The target is an aspartyl protease from Caulobacter, possibly just one domain of it: MRSRVSFLIAFAALPWATLGVAHAGETRCWFENGAVIAPAAIGDMAGDYVVDLSAPRTLLHNTKAQMAGITTEAVTLPVQIAGLKASAVTVTIADLDDRGAGFVTPIAGVIGMDVLAGHSIEIDFSACQVRIDQPWRARRQVVLPVEVIDGLPTIAAAVSDGPTARSGAFAIDTASRAMARLSTREGRVAGKLDVNARHKAPARLRALSIAGVLAENVPATLAEDLPEGVSGTLGTALWARHRLRLSADARTLSIAP

The starting binder is a 116-residue nanobody: EVQLVESGGGLVQAGGSLRLFCAASGFDVSLYSMAWLRQAPGKRREWVALIRSSGSTKYADSVKDRFTISRDNAKNTVSLQMNSLKPEDTAIYFCARQSQYYPNLWGQGTQVTVSS

Predicted structure:
């Protein structure tokens, strides 16, 4: 009769992760060419997917779509990753071969923010793990405010080419090795980079500043596919050896060792 | 001033041929994956053919061996040669550019009508 008191005390003391029992969990990932790659599925198409917090939409590689008999430019299918199941996602069919042909792993697609929004997303870049709707625990962290622009979570950053400096909103890029990619739409900073020479060696920014923390001599390239109001992306070279967490309400990005 | 303009559509009899052109301005087509898509009345838009920046090509099964995508770097154009046309090829044909992951630029389309 007295063991019931011990059970109540133990349960009341537990942290409230909701234990993820009703929610998503976690999966291992790996890095290839600066992309976070994890097992996932679009419909019945299980495979290896890039996880990209700077992609507004989920993409299916056209090779994979063709093998499944999908001929349209888009298809509505369920998406699963790390225990998260998103029903009825409109998935765009895209050719992924030209995005950076350095991958050894055949990529089935890209998991974007249309699936991940509304969930907390943690990426551990040291151990490579993706965790969704799991408790966040960090001994030390920097917490940055996030602004969502056209479905993309962004943080404030400043860039300089020496004579010119600009502040702007930068998407969180988990799919490219570049430390920074600058929007061609944003004019003056992009005007210091040759917009027709995207396949040449990347240019160097003199400085990149995030929350007052400065990096110098930063490689940068151009991005042509960013929404209006998004100045660029901050890529996996910046996030290396850190743990990132985007909050479920998309108001904060936590960065921890 | 970045744009795609399709041309070369028209009416053709079944078994005939037609060549579509896509003129690009404001960017170099050789640096991108370029595609043709089509939309038949009352149907969703479907992909037809693509040519990668490498020059390699891919085709939908429904048009394989009948259609050929090609690129003219000097004219900054992409074209689609369509042979052995069938009434089910009747559609508005669109040219598209893929930047990085996904299409980010579309033309207005050109009508192709294949009569029986």
């Amino acid at each position: 009769m007295r063991s019931r008191v011990s059970f109540l005390i133990a349960f009341a003391a537990l942290p409230w992760a909701t234990l993820g029992v009703a929610h998503a969990g976690e999966t291992r990932c790996w890095f290839e060419n600066g992309a976070v790659i994890a097992p996932a599925a679009i419909g019945d198409m299980a495979g290896d997917y890039v996880v990209d917090l700077s992609a507004p939409r989920t993409l299916l590689h056209n090779t994979k779509a063709q093998m499944a008999g999908i001929t349209t430019e888009a298809v509505t299918l369920p998406v699963q990753i790390a225990g998260l199941k998103a029903s009825a996602v409109t998935v765009t069919i895209a050719d992924l071969d030209d995005r950076g042909a350095g991958f050894v792993t055949p990529i089935a697609g890209v998991i974007g923010m249309d699936v991940l929004a509304g969930h907390s997303i943690e990426i551990d870049f040291s151990a490579c793990q993706v965790r969704i709707d799991q408790p966040w625990r960090a001994r030390r962290q920097v917490v940055l405010p996030v602004e969502v622009i056209d479905g993309l979570p962004t943080i404030a950053a400043a860039v300089s080419d020496g004579p010119t400096a600009r502040s702007g909103a930068f998407a969180i890029d988990t799919a490219s090795r570049a430390m920074a990619r600058l929007s061609t739409r944003e004019g003056r900073v992009a005007g210091k980079l040759d917009v027709n020479a995207r396949h040449k060696a990347p240019a160097r920014l003199r400085a990149l500043s995030i929350a007052g923390v400065l990096a110098e001599n930063v490689p940068a390239t151009l991005a042509e596919d960013l929404p209006e109001g998004v100045s660029g992306t901050l890529g996996t070279a910046l996030w290396a050896r850190h743990r990132l967490r985007l909050s479920a309400d998309a108001r904060t990005l936590s960065i921890a060792p | 001033e970045v744009q795609l303009v399709e041309s070369g559509g028209g009416l053709v009899q079944a078994g005939g041929s037609l060549r579509l052109f896509c003129a690009a301005s404001g960017f170099d087509v050789s640096l991108y994956s370029m595609a043709w898509l089509r939309q038949a009345p009352g149907k969703r838009r479907e992909w037809v053919a693509l040519i990668r920046s490498s020059g390699s090509t891919k085709y939908a099964d429904s048009v394989k061996d009948r259609f050929t995508i090609s690129r003219d770097n000097a004219k900054n154009t992409v074209s689609l040669q369509m042979n052995s046309l069938k009434p089910e090829d009747t559609a508005i044909y669109f040219c598209a550019r893929q930047s990085q992951y996904y299409p980010n630029l579309w033309g207005q389309g050109t009508q192709v009508t294949v009569s029986s």

The site is mostly loops, with some helix and strand. It presents acidic target residues such as D52, D95, D97, E224 and D225, alongside basic R99 and R181 and nonpolar P56 and L59. All three binder CDRs reach it, while the framework lies against target T71 to E73. Numbering runs sequentially along each chain and follows no antibody scheme. Every structure and outcome here is a model prediction, so experiments could tell a different story.

## Design 1: positions 31 and 33

With L31→Y and S33→I in CDR1, predicted association with the target deteriorates relative to the starting design, which is the current lead. Binder L31 only grazes target R198, whereas S33 hydrogen-bonds to target D95 and, through its backbone, to D98. Isoleucine has no hydroxyl to offer D95, but the variant cannot be placed reliably, and neither swap can be singled out.

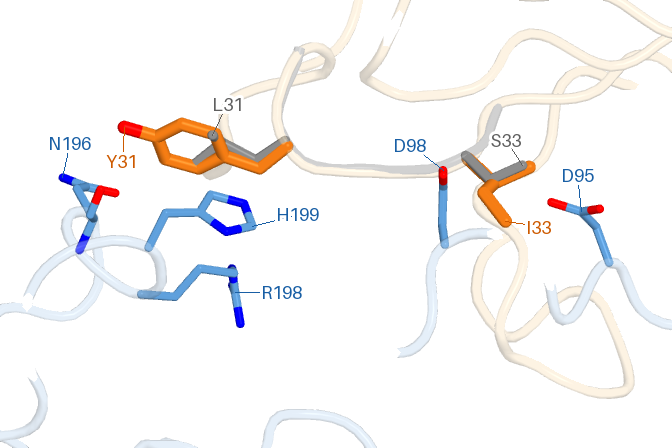
L31→Y and S33→I are laid onto the earlier pose, with old side chains in gray, new ones in orange, and target D95, D98 and R198 in blue. Throughout, dashed lines are the polar contacts of just the one model drawn; the discussion ignores those that don't recur across predictions.

## Design 2: positions 32 and 97

On this prediction, Y32→F in CDR1 and R97→S in CDR3 would make binding weaker. Both original residues hold target E224: binder Y32 by packing and a hydrogen bond, and R97 by a salt bridge. The swaps remove the hydroxyl and the positive charge together, which plausibly leaves that carboxylate short of partners, although the new pose is uncertain.

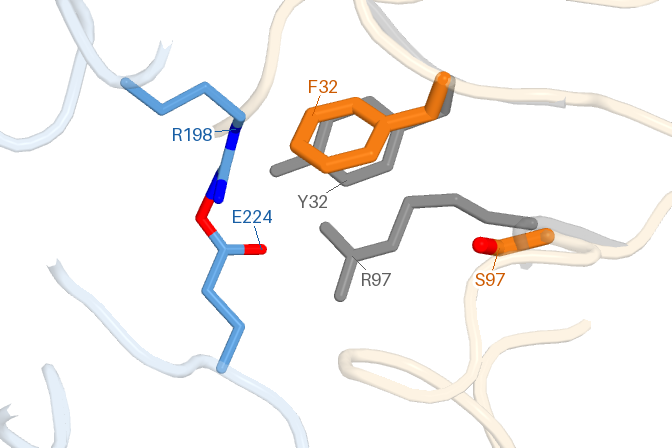
Y32→F and R97→S are overlaid on the earlier pose near target R198 and E224.

## Design 3: positions 33, 50 and 102

Predicted engagement of the target wanes with S33→K, L50→S and Y102→F, one swap in each CDR. In the current lead, binder S33 and L50 both meet target D95, and binder Y102 rests against target P56. A lysine near an aspartate looks attractive on paper, but no dependable pose emerges to show whether they pair or which swap does the harm.

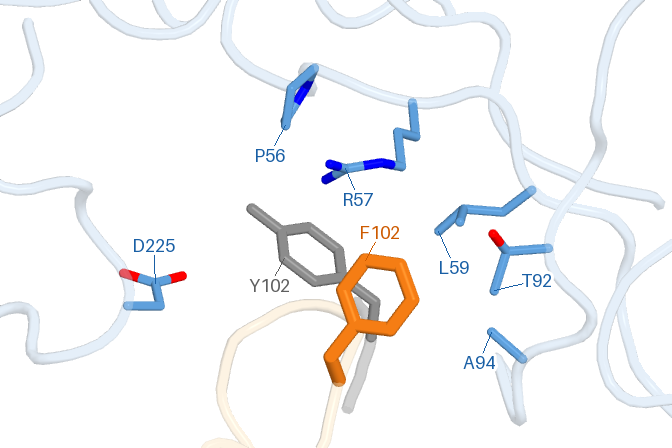
Y102→F is shown with target P56, R57, L59 and D225.

## Design 4: positions 50, 59 and 101

Judged against the current lead, the variant with L50→Y, Y59→N and Y101→F has a predicted hold that is neither much firmer nor looser. In CDR2, binder Y50 keeps the packing against target D95 and adds N62, while N59 brushes target Q66 as the tyrosine does.

In CDR3, binder F101 loses the hydrogen bonds to target D52 and R99, still leans on R99, and trades target L59 for A55. The hydroxyl at 101 thus seems dispensable, at least in this combination. The swaps are not kept.

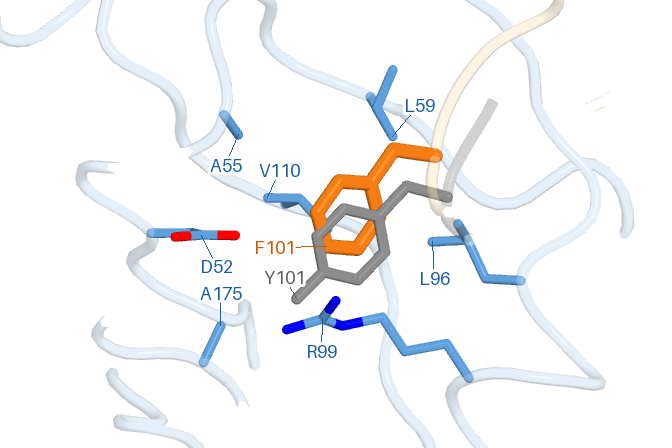
Y101→F is shown among target D52, A55, L59 and R99.

## Design 5: positions 100 and 101

With Q100→Y and Y101→Q, the modelled association seems to deteriorate. These CDR3 neighbors exchange side chains, removing the amide that hydrogen-bonds to target R181 and the ring that lies against target L59 and R99. Composition is unchanged, so placement evidently matters, though the new contacts cannot be resolved.

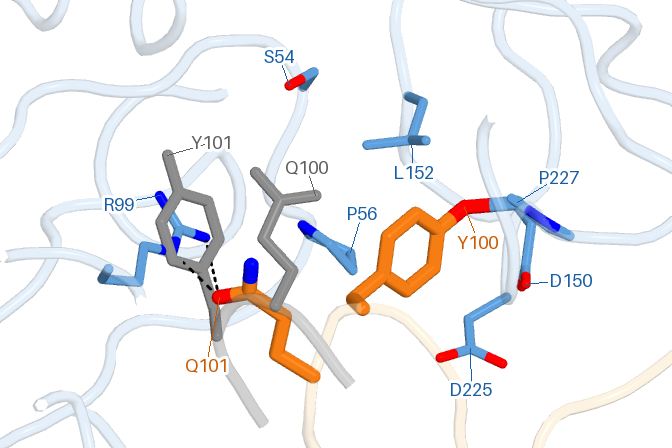
Q100→Y and Y101→Q appear with target S54, P56, R99 and D225.

## Design 6: positions 31, 32 and 100

On this prediction, L31→T, Y32→A and Q100→E would leave binding about the same. Binder A32 loses the tyrosine's grip on target E224, but T31 now hydrogen-bonds to that residue. Binder E100 turns a hydrogen bond with target R181 into a salt bridge. Gains and losses may cancel, and the starting design remains the current lead.

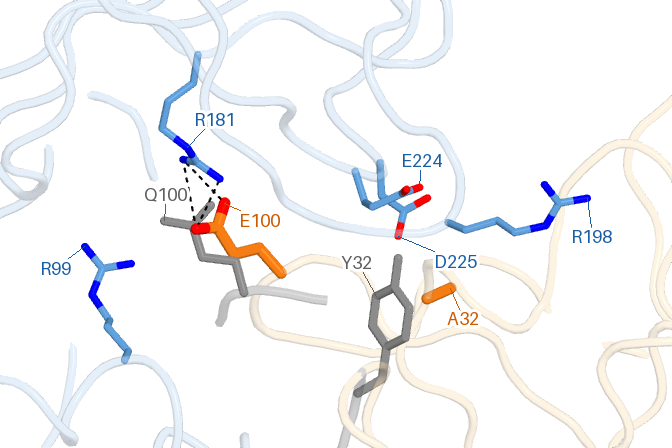
Q100→E and Y32→A appear with target R99, R181 and E224.

## Design 7: positions 101 and 102

Engagement by the variant carrying Y101→I and Y102→K is predicted to wane. CDR3 gives up the tyrosine that hydrogen-bonds to target D52 and R99, along with the ring against target P56. Isoleucine and lysine may fill these spaces poorly, but without a trustworthy pose that remains a guess.

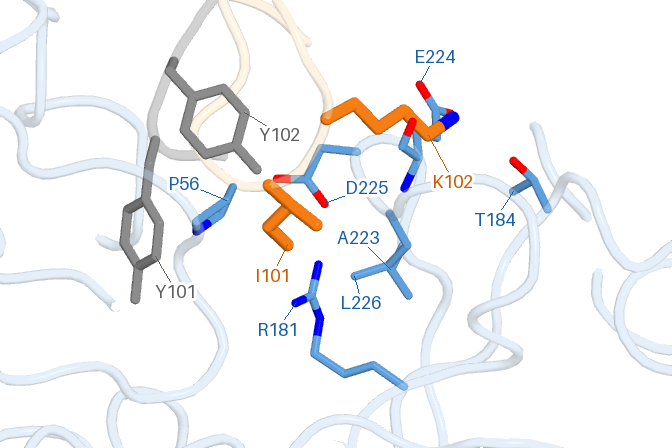
Y101→I and Y102→K are laid onto the earlier pose near target P56, R181, E224 and D225.

## Design 8: positions 31 and 102

Against the current lead, the variant with L31→H and Y102→L has a looser predicted hold. Binder L31 hardly reaches the target, so suspicion falls on losing the Y102 ring beside target P56. However, the swaps come together and the variant's placement is unclear, so either could be responsible.

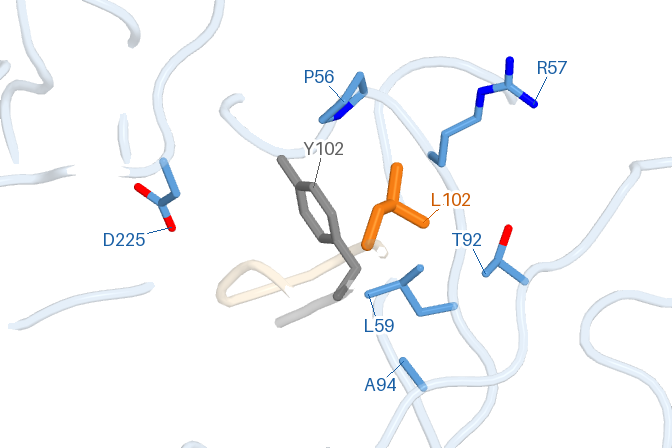
Y102→L is shown with target P56, R57, L59 and T92.

## Design 9: positions 31, 97 and 101

With L31→F, R97→G and Y101→E, computed association deteriorates. Besides altering peripheral position 31, the binder gives up its salt bridge to target E224 and puts an acid where Y101 bonds to target D52 and R99. No reliable pose results, but a more negative CDR3 could be a poor match for the nearby carboxylates.

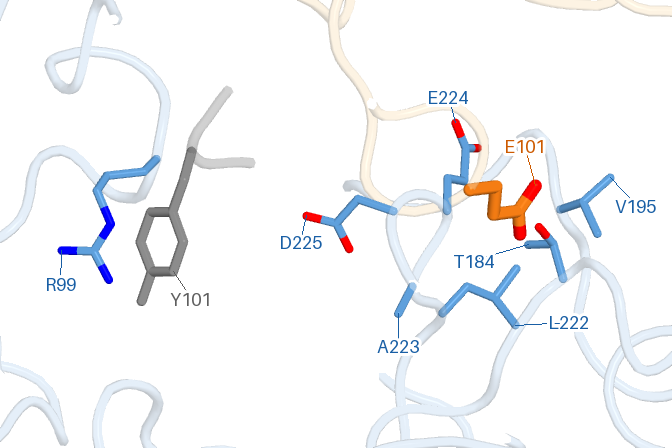
Y101→E is overlaid on the earlier pose with target R99, E224 and D225.

## Design 10: positions 52, 101 and 103

On this prediction, R52→G, Y101→I and P103→V would weaken binding. Binder R52, in CDR2, forms salt bridges with target D95 and D97, which glycine cannot do. The Y101 ring goes too, and P103, though it only skims target T92, may help shape CDR3. With the new geometry unsettled, any of these losses could matter.

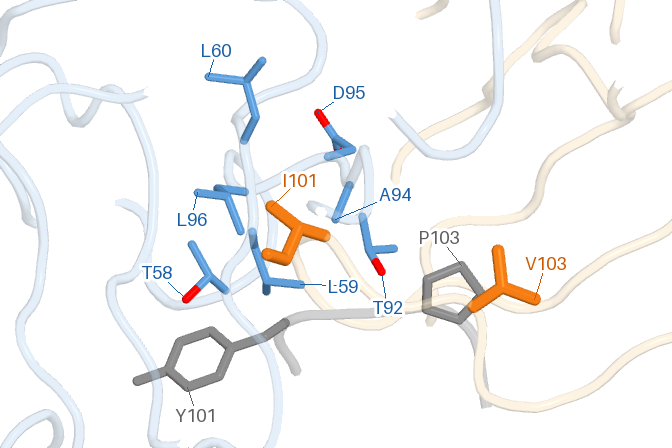
Y101→I and P103→V are laid onto the earlier pose near target L59, T92, D95 and L96.

## Design 11: positions 100 and 102

Predicted engagement intensifies with Q100→E and Y102→R. Binder E100 forms a salt bridge with target R181 in place of the glutamine's hydrogen bond. Binder R102 preserves the packing against target P56, a reminder that arginine offers a long, partly flat surface as well as a charge. Nearby, binder S99 gains a hydrogen bond to target D225.

The same E100 salt bridge brings no net gain in design 6, among different swaps, so the credit belongs to the pair. Both are carried forward in what is now the current lead.

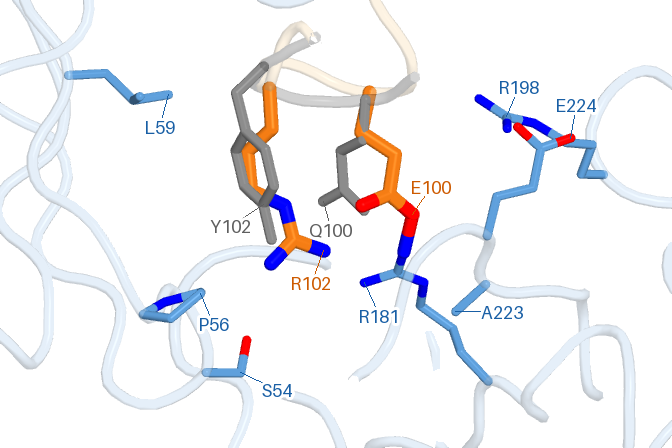
Q100→E and Y102→R appear with target P56, L59, R181 and E224.

## Design 12: positions 33, 98 and 101

Judged against the current lead, the variant with S33→I, Q98→M and Y101→R has a far firmer predicted hold. Binder I33 trades a hydrogen bond to target D98 for packing against D95. Binder M98 gives up the glutamine's contacts with target A94 and D95 and only brushes I93.

Binder Y101 in the lead rests on target L59, L96 and R99. R101 instead forms salt bridges with target D52 and D225, hydrogen-bonds to the side chain and backbone of S54, and lies against P56. Arginine suits this acidic, polar spot, apparently enough to tolerate the like charges of target R99 and R181 close by.

The whole pose also shifts. Binder K58 gains salt bridges to target D95 and D97, and binder Y32 moves its hydrogen bond to the backbone of target E224. Binder R45 stops packing against target E73, and binder Y59 loses a backbone hydrogen bond to target Q66. R101 is a tempting explanation for the gain, but no variant isolates it. All three swaps join the current lead.

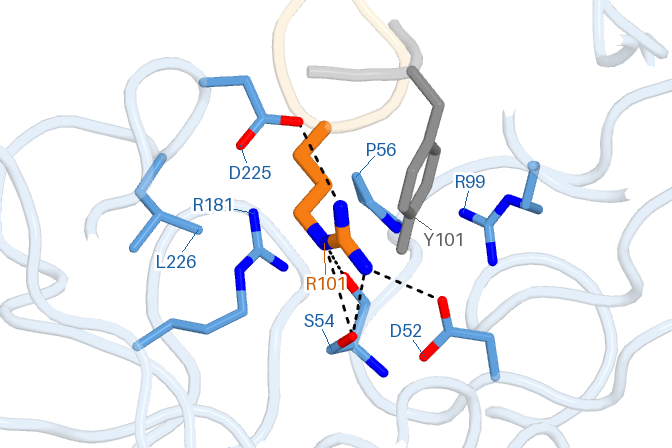
Y101→R is shown with the old binder laid onto the new pose, among target D52, S54, P56, R99, R181 and D225.

## Design 13: positions 32 and 102

With Y32→F and R102→E, predicted association deteriorates sharply. Phenylalanine lacks the hydroxyl with which binder Y32 reaches the backbone of target E224. In the shifted pose, binder R102 bonds to that backbone too and lies along target D225, L226 and P227.

Glutamate might relieve repulsion from target R185, but it is shorter and would bring negative charge toward E224 and D225. The variant has no credible pose to confirm this, and the lost hydroxyl may share the blame.

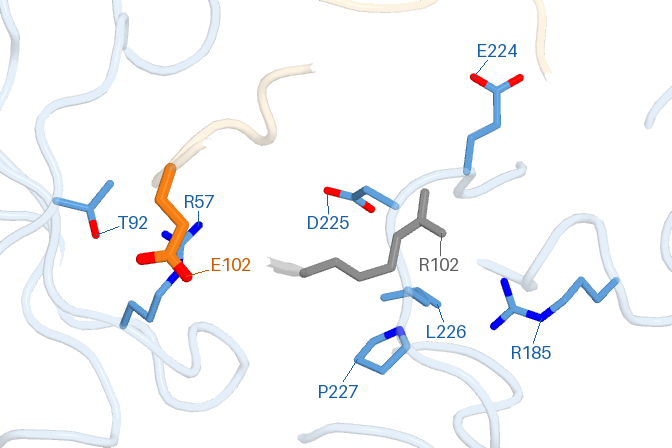
R102→E is overlaid on the earlier pose near target R185, E224, D225 and P227.

## Design 14: positions 58 and 102

On this prediction, K58→G and R102→H would make binding much weaker. Glycine removes the CDR2 side chain that hydrogen-bonds to target N62 and pairs with D95 and D97. Histidine, shorter than arginine and mostly neutral, probably cannot reproduce its reach along target E224 to P227. The new placement is uncertain, the two effects cannot be separated, and the current lead stands.

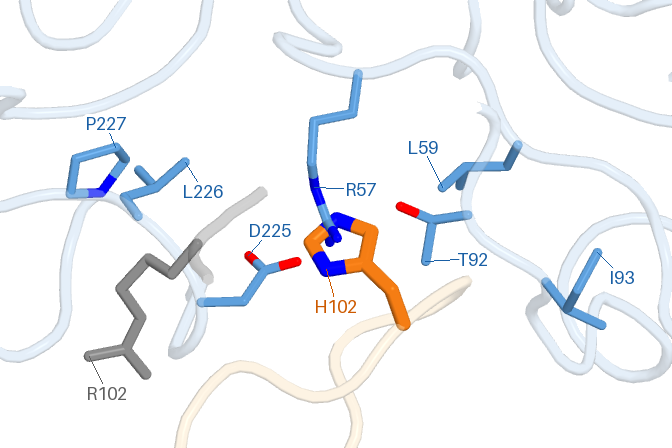
R102→H is laid onto the earlier pose near target R57, D225, L226 and P227.

## The resulting binder

The best design overall is design 12, which carries S33→I, Q98→M, Q100→E, Y101→R and Y102→R. It is predicted to bind far better than the start, with moderate confidence in the modelled interface.

Its sequence is: EVQLVESGGGLVQAGGSLRLFCAASGFDVSLYIMAWLRQAPGKRREWVALIRSSGSTKYADSVKDRFTISRDNAKNTVSLQMNSLKPEDTAIYFCARMSERRPNLWGQGTQVTVSS

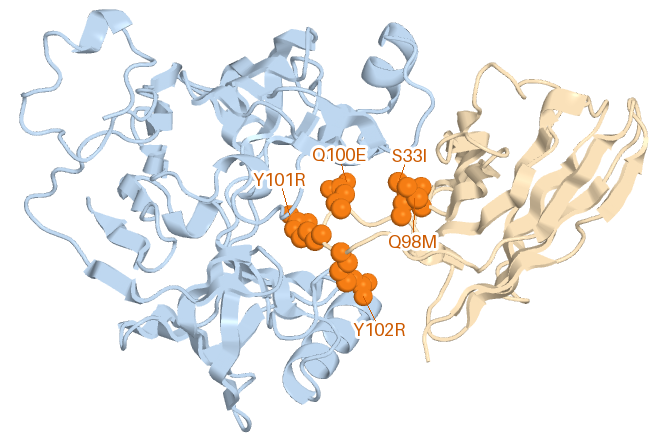
The whole final complex shows the target in pale blue and the binder in pale orange, with side chains that differ from the start as orange spheres.

The predictions favor long, positive binder side chains facing the target's acidic patches: R52 and K58 at target D95 and D97, R101 between target D52 and D225, and R102 along target E224 to P227. Charge matching is local, since binder position 100 accommodates an acid, which pairs with target R99 in the final pose. Binder Y32 supplies a hydrogen bond to target E224, nonpolar I33 and L50 pack against target D95, and framework residues 44 to 47 line target T71 to E73, though no swap tests them.

The predictions disfavor combinations that strip binder position 52 or 58 to glycine, remove R97, put an acid at 101 or 102, or drop the Y32 hydroxyl without a replacement donor. Positive charge alone is no guarantee, as the designs with lysine at 33 or 102 fare worse. Because every design changes several residues, the best-supported choice is to keep E100, R101 and R102 together, alongside I33, M98 and the basic residues of CDR2.